# A minibinder against the Streptobacillus YolD-like protein

The binder, a helical protein of 85 residues, covered a surface of strands and loops on the YolD-like protein from Streptobacillus, where valine and leucine side chains lay among lysines and acidic residues.

Target sequence, possibly a single domain: MDRAKQFMPYSPLKGFYELIHEKEIIPQERMELSEEKYDELNCKINNIKKGDVLKIKWYKEKGYIETLGKVSNIDLETGFIVIIKEKINIEDIVEIEV

Starting binder: NMTKEEKEELLEIVKKAGYKEILSDDKIDEYKAQGKLELYRKAEELSDRYAEAMIAILRGKDVEEAKRLLEDFIEGFEEFKKALQ

Predicted complex (target, then binder):
């Protein structure tokens, strides 16, 4: 289980209450994909090549973000795609637009 | 903002142009390795035009800018294909 570390470097003026609120991080719930959508996603992933331009919706730390850009690297055996400087684990992807 | 229909129309135009079948990053690297430096330089420039057009289309903010960039890419790609003959 890989959790984000609690952040303790903020100023004392944020005090005890701010640290408690930051420590209580509630991540956005992960989506559950239907078998049909999962299969569609896998098909798209297997067709990705270096140089492709795509928009990917994926879970990063606390919730879903979209990343748009050119694929600079892909490793299907290890399970990641790099867009610009963002390394995206394939397991975190829920949508690809190409 | 572009509509879904406008975006899909532009993406279909890109797909029908056949760019990925002719100019993958691997293919561009082959031109350089073979010493075809004029083709390599032109292919790199075209790859940048492709990326710029695709980013504008997928971002979906300005249909006229996306169309302009797509037309610029298509024109360059058609010229490139003629140079291959």
């Amino acid at each position: 289980m890989d959790r984000a570390k609690q952040f303790m470097p903020y100023s004392p003026l944020k005090g005890f209450y701010e640290l408690i609120h930051e420590k209580e991080i509630i991540p956005q719930e992960r989506m559950e994909l239907s078998e049909e959508k999962y299969d569609e996603l896998n098909c798209k992933i297997n067709n990705i090549k270096k140089g492709d331009v795509l928009k990917i919706k994926w879970y990063k730390e606390k919730g879903y973000i979209e990343t748009l850009g050119k694929v600079s690297n892909i490793d299907l055996e290890t399970g990641f795609i790099v867009i610009i400087k963002e390394k995206i684990n394939i397991e975190d992807i829920v949508e690809i637009e190409v | 903002n572009m509509t879904k229909e406008e975006k899909e129309e532009l993406l279909e135009i890109v797909k029908k142009a056949g760019y990925k079948e002719i100019l993958s990053d691997d293919k561009i690297d082959e031109y350089k390795a073979q010493g075809k430096l004029e083709l390599y330089r032109k292919a790199e420039e075209l790859s940048d035009r492709y990326a710029e057009a695709m980013i504008a289309i997928l971002r979906g903010k300005d249909v006229e800018e996306a169309k302009r960039l797509l037309e610029d890419f298509i024109e360059g790609f058609e010229e490139f294909k003629k140079a291959l003959q």

The structures were computed, so every effect on binding is a prediction and none was measured. Each mutant was made from the baseline, the best binder up to that point.

## Helix 3 and its neighbours

The first mutant put arginine in place of Lys7 and phenylalanine in place of Leu58. Lys7, on helix 1, had formed a salt bridge with target Glu97. Leu58, on helix 3, had nestled against target Val53, Leu54, Leu68 and Glu97, with a backbone hydrogen bond to Lys55. Predicted binding was far worse than the baseline's. No reliable complex emerged; the ring may have been too bulky, though either change could have been responsible.

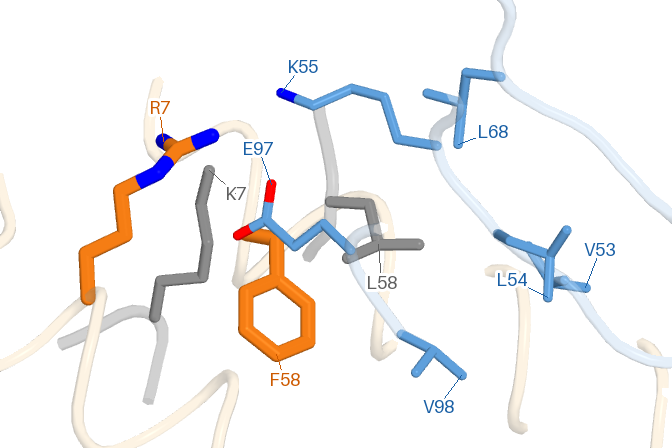
Phe58 and Arg7 overlaid on the earlier complex near target Val53, Leu68 and Glu97, with old side chains gray, new ones orange and target residues blue. The close-ups each come from a single predicted structure, whose polar contacts are dashed; the text follows the consensus of the predictions, so the two can differ.

Next came threonine in place of Tyr50, a helix 3 residue that grazed target Gly51 and Val53. In a word, the prediction was worse, and by a lot. The binder could not be placed with confidence. Such light contacts did not explain the loss, although β-branched threonine may have unsettled the helix.

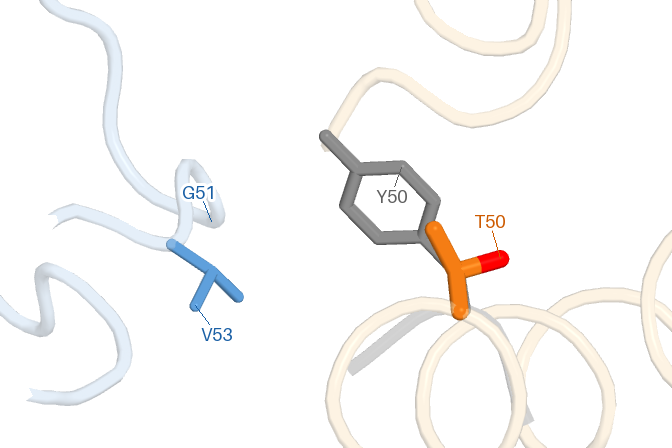
Threonine in place of Tyr50, overlaid on the earlier complex beside target Gly51 and Val53.

Arginine in place of Lys7 was then combined with glutamate in place of Lys20 and histidine in place of Arg59. Lys7 had paired with target Glu97, the loop residue Lys20 with target Asp52, and Arg59 on helix 3 had brushed target Leu68. This mutant was expected to bind far more weakly than the baseline. Its position was uncertain, and repulsion between Glu20 and target Asp52 was one plausible cause.

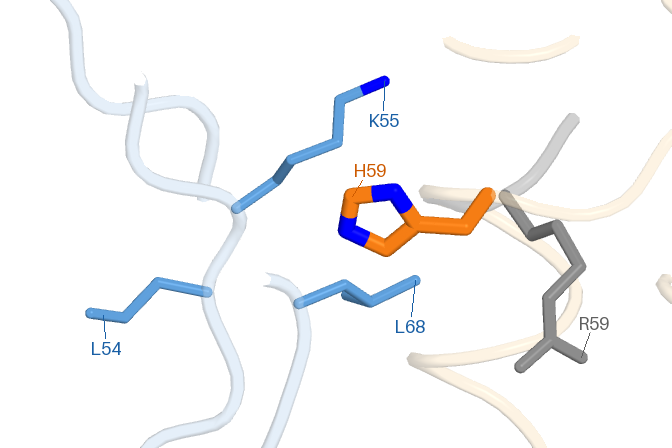
Histidine in place of Arg59, overlaid on the earlier complex near target Leu54, Lys55 and Leu68.

Another mutant had arginine in place of Leu11, which rested on target Val98 from helix 1, and tyrosine in place of Ala51, which skimmed target Val53 from helix 3. Modelled binding fell far below the baseline's. No dependable arrangement was found, perhaps because tyrosine needed much more room than alanine.

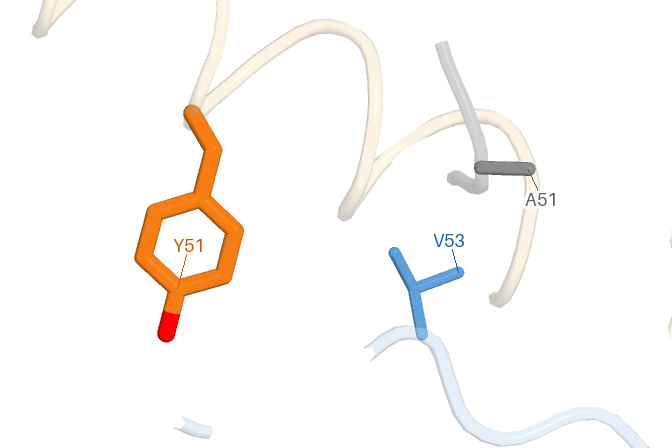
Tyrosine in place of Ala51, overlaid on the earlier complex beside target Val53.

Alanine in place of Arg59 shortened a side chain that only just reached target Leu68. The computed verdict was better, and this became the baseline. Ala59 touched that leucine just as lightly, while binder Asp25 gained contact with target Gly51. The contacts explained little; alanine's preference for helices may have helped.

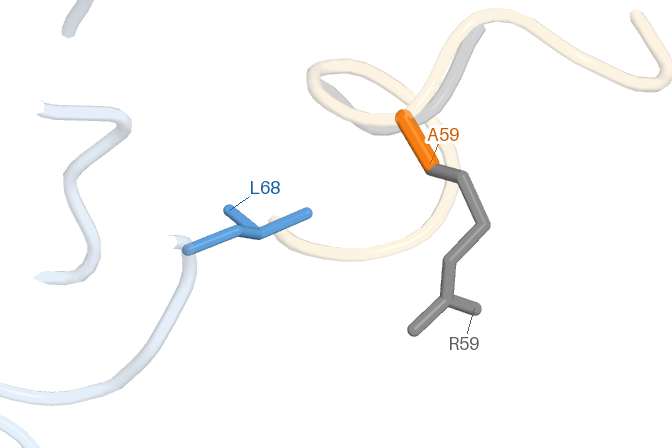
Alanine in place of Arg59, beside target Leu68.

Glutamine in place of Ser47, lysine in place of Leu58 and arginine in place of Glu71 came together. Ser47 on helix 3 had hydrogen-bonded to target Lys70, Leu58 had covered the hydrophobic patch, and Glu71 on helix 4 had no lasting partner. Much weaker binding than the baseline's was predicted. Lys58 still reached target Val53, Lys55 and Leu68 but left Leu54 and Glu97, and target Lys70 lost its bonds to binder positions 47 and 25. A charge on the patch probably contributed.

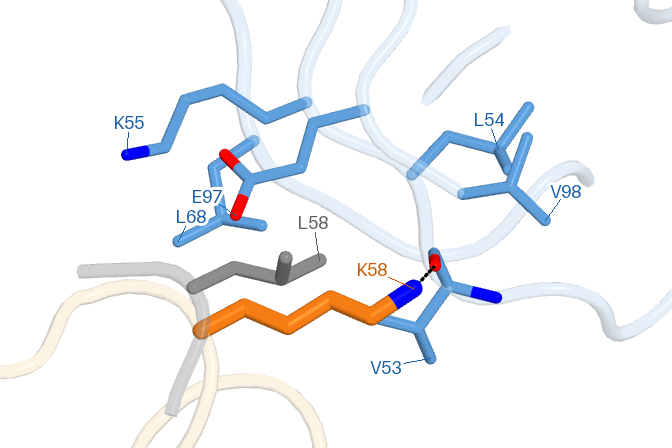
Lysine in place of Leu58, among target Val53, Leu54, Leu68 and Glu97.

## The target's C-terminus and adjoining strands

Arginine in place of both Lys7 and Leu11 altered the residues facing target Glu97 and Val98. Computed binding was far poorer than the baseline's. With no trustworthy complex, the cause stayed open. Arg7 had appeared only alongside other changes, so it was merely a suspect.

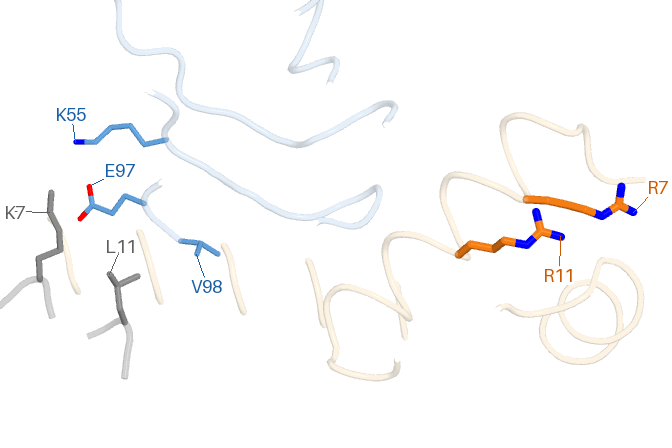
Arginine in place of Lys7 and Leu11, overlaid on the earlier complex near target Lys55, Glu97 and Val98.

Phenylalanine in place of Tyr50 and asparagine in place of Leu58 changed two residues that met target Val53, the first lightly and the second closely. The prediction, in short, was far worse. The binder sat differently, with Phe50 against target Gly69 and Asn58 lacking a stable partner. Asparagine was probably too short and polar for the patch.

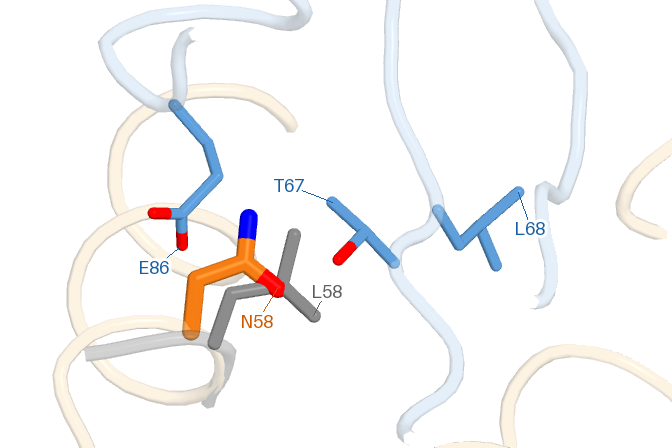
Asparagine in place of Leu58, with the old binder overlaid on the new arrangement near target Thr67, Leu68 and Glu86.

## The charged rim

On helix 2, serine went in place of Asp25 and leucine in place of Asp26. Asp25 had leaned on target Lys50 and Gly51 and paired with Lys70, while Asp26 had grazed target Lys50. The mutant was expected to bind much less well than the baseline. Neither new residue held a contact, and binder Ser47 lost its hydrogen bond. Removing both acids near these lysines may have cost too much attraction.

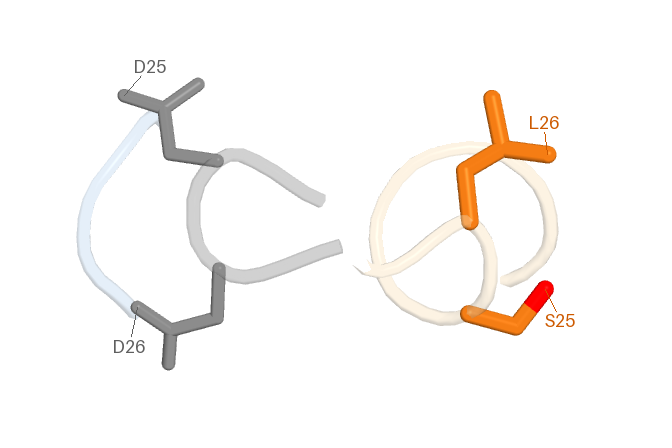
Serine in place of Asp25 and leucine in place of Asp26, with the old binder overlaid on the new arrangement and no target residue near enough to draw.

The next mutant carried threonine in place of Ala17, arginine in place of Lys20 and asparagine in place of Asp72. Lys20 had paired with target Asp52; the others, on helices 1 and 4, had no regular contact. Predicted binding was better than the baseline's, and all three changes were kept. Arg20 retained the salt bridge and added a hydrogen bond to the backbone of target Asn47, despite the nearby positive charge of target Lys49. Binder Lys7 settled against target Glu97, while binder Ser47 released target Lys70. Arginine's reach was the likeliest explanation, though it was not isolated.

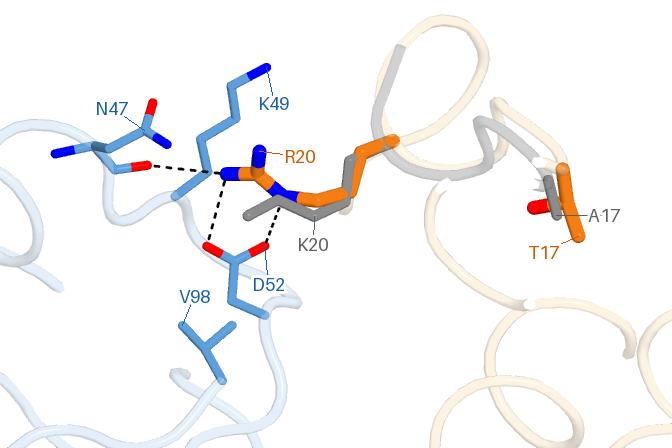
Arginine in place of Lys20 and threonine in place of Ala17, near target Asn47, Lys49, Asp52 and Val98.

Asparagine in place of Lys7 changed a residue that lay against target Glu97 in a salt bridge, close to target Lys55. In a word, the modelled result was worse. Asn7 made no lasting contact, and the return of binder Ser47's hydrogen bond apparently did not make up for the lost charge pair.

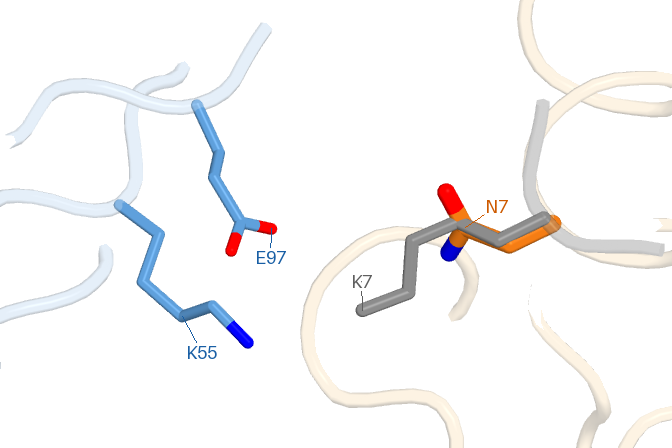
Asparagine in place of Lys7, near target Lys55 and Glu97.

## The central strands and the loop beside them

Arginine in place of Tyr50, which skimmed target Gly51 and Val53, accompanied glutamine in place of Leu58 on the hydrophobic patch. Binding was expected to be far weaker than the baseline's. Arg50 hydrogen-bonded to the backbone of target Gly51 but approached the positive Lys70. Gln58 bonded to the backbone of target Glu97 but left Val53 and Leu54, and binder Lys7 lost its salt bridge. New hydrogen bonds seemed a poor exchange for those contacts.

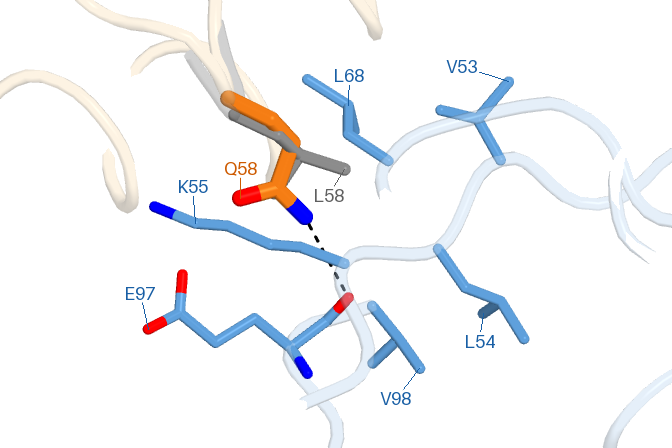
Glutamine in place of Leu58, among target Val53, Leu54, Leu68 and Glu97.

Lysine in place of Arg20 was joined by lysine in place of Asp26 and isoleucine in place of Ala59. In this baseline, Arg20 held target Asn47 and Asp52, Asp26 paired with target Lys50, and Ala59 brushed target Leu68. Predicted binding dropped far below the baseline's. Lys20 kept only the salt bridge, Lys26 had no steady partner, and Ile59 remained peripheral. The lost backbone bond and the charge reversal may both have mattered.

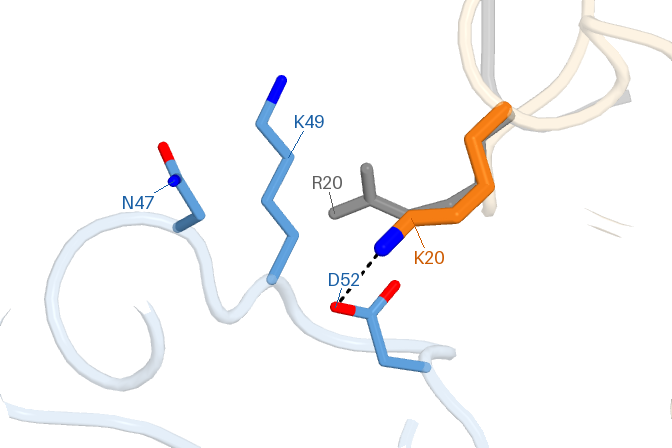
Lysine in place of Arg20, near target Asn47, Lys49 and Asp52.

Tryptophan in place of Arg20 changed only the partner of target Asn47 and Asp52. The computed verdict was much worse. Trp20 kept neither interaction, suggesting that this polar site called for a flexible, positive hydrogen-bond donor.

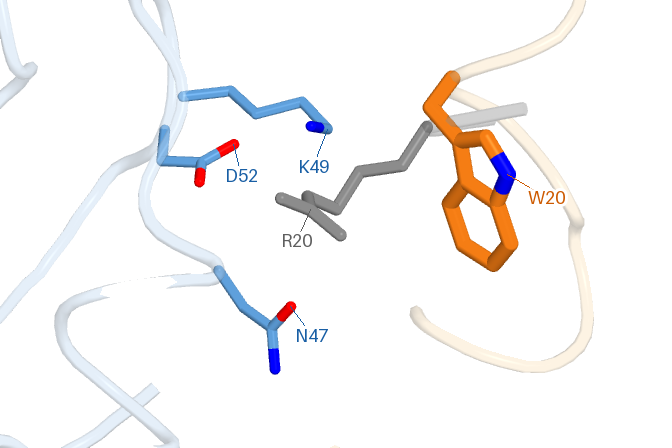
Tryptophan in place of Arg20, near target Asn47, Lys49 and Asp52.

## The flanks and the hydrophobic patch

Lysine went in place of Leu11, which lay on target Val98, and arginine in place of Asp25, which met target Lys50, Gly51 and Lys70. This mutant was expected to bind more strongly than the baseline, and replaced it. Lys11 formed a salt bridge with target Glu97 and a hydrogen bond to the backbone of Val98. Arg25 kept only the contact with target Lys50, and binder Ser47 regained target Lys70. Lys11's bonds plausibly outweighed the lost Asp25 salt bridge, but neither change was tested alone.

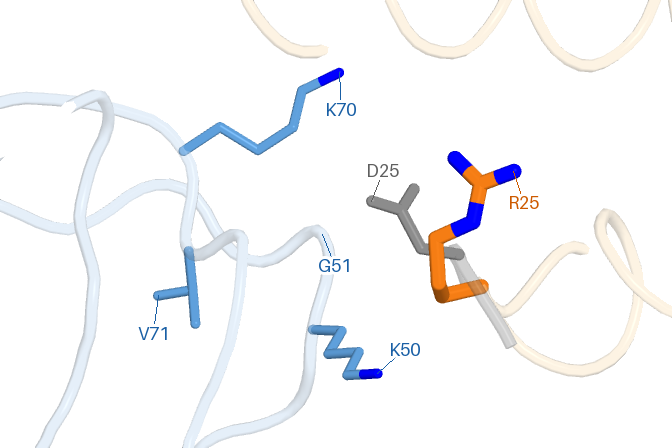
Arginine in place of Asp25, near target Lys50, Gly51 and Lys70.

Threonine in place of Ser47, the partner of target Lys70, came with methionine in place of Leu58 on the hydrophobic patch. In a word, the prediction was worse. Met58 kept leucine's contacts and spread onto target Lys55 and Val98, but Thr47 lost the hydrogen bond and binder Lys7 its salt bridge. Those polar losses may have outweighed the broader packing.

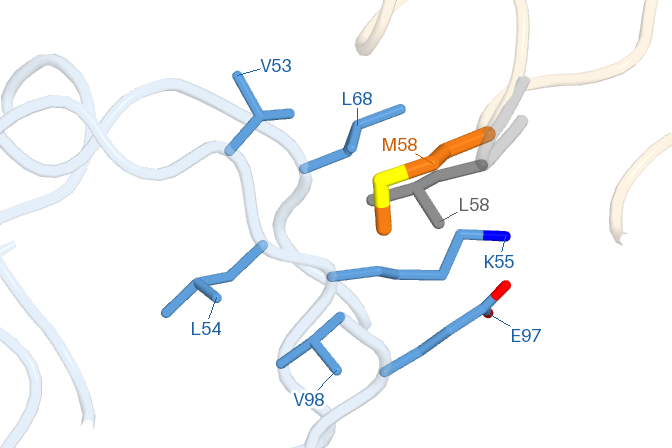
Methionine in place of Leu58, among target Val53, Leu54, Lys55, Leu68, Glu97 and Val98.

## The whole interface

The best design carried Lys11, Thr17, Arg20, Arg25, Ala59 and Asn72. It was predicted to bind far better than the starting binder, with a confidently modelled interface.

Final binder: NMTKEEKEELKEIVKKTGYREILSRDKIDEYKAQGKLELYRKAEELSDRYAEAMIAILAGKDVEEAKRLLENFIEGFEEFKKALQ

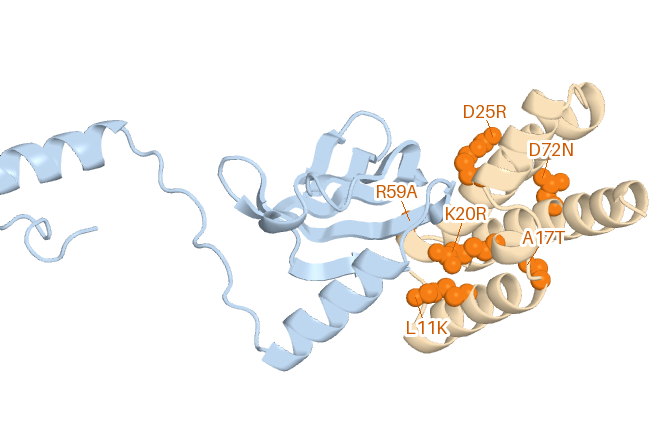
The final complex, with the target pale blue, the binder pale orange and side chains that differ from the start as orange spheres.

The predictions favored a hydrophobic centre on helix 3: Leu58 against target Val53, Leu54 and Leu68, supported by binder Tyr50, Met54 and Ile55, with alanine preferred to arginine at 59. Around it they favored long, positive side chains, with Lys7 and Lys11 reaching target Glu97 and Arg20 bridging target Asp52 and the backbone of Asn47. Target Lys70 was met by the small polar Ser47 and acidic Asp48 of the binder.

Single changes argued against asparagine at binder position 7, tryptophan at 20 and threonine at 50. Less directly, combined changes argued against replacing Leu58, especially with a polar or aromatic residue, and against arginine at 7 or 11, an acid at 20, bulk at 51 and the loss of Asp26.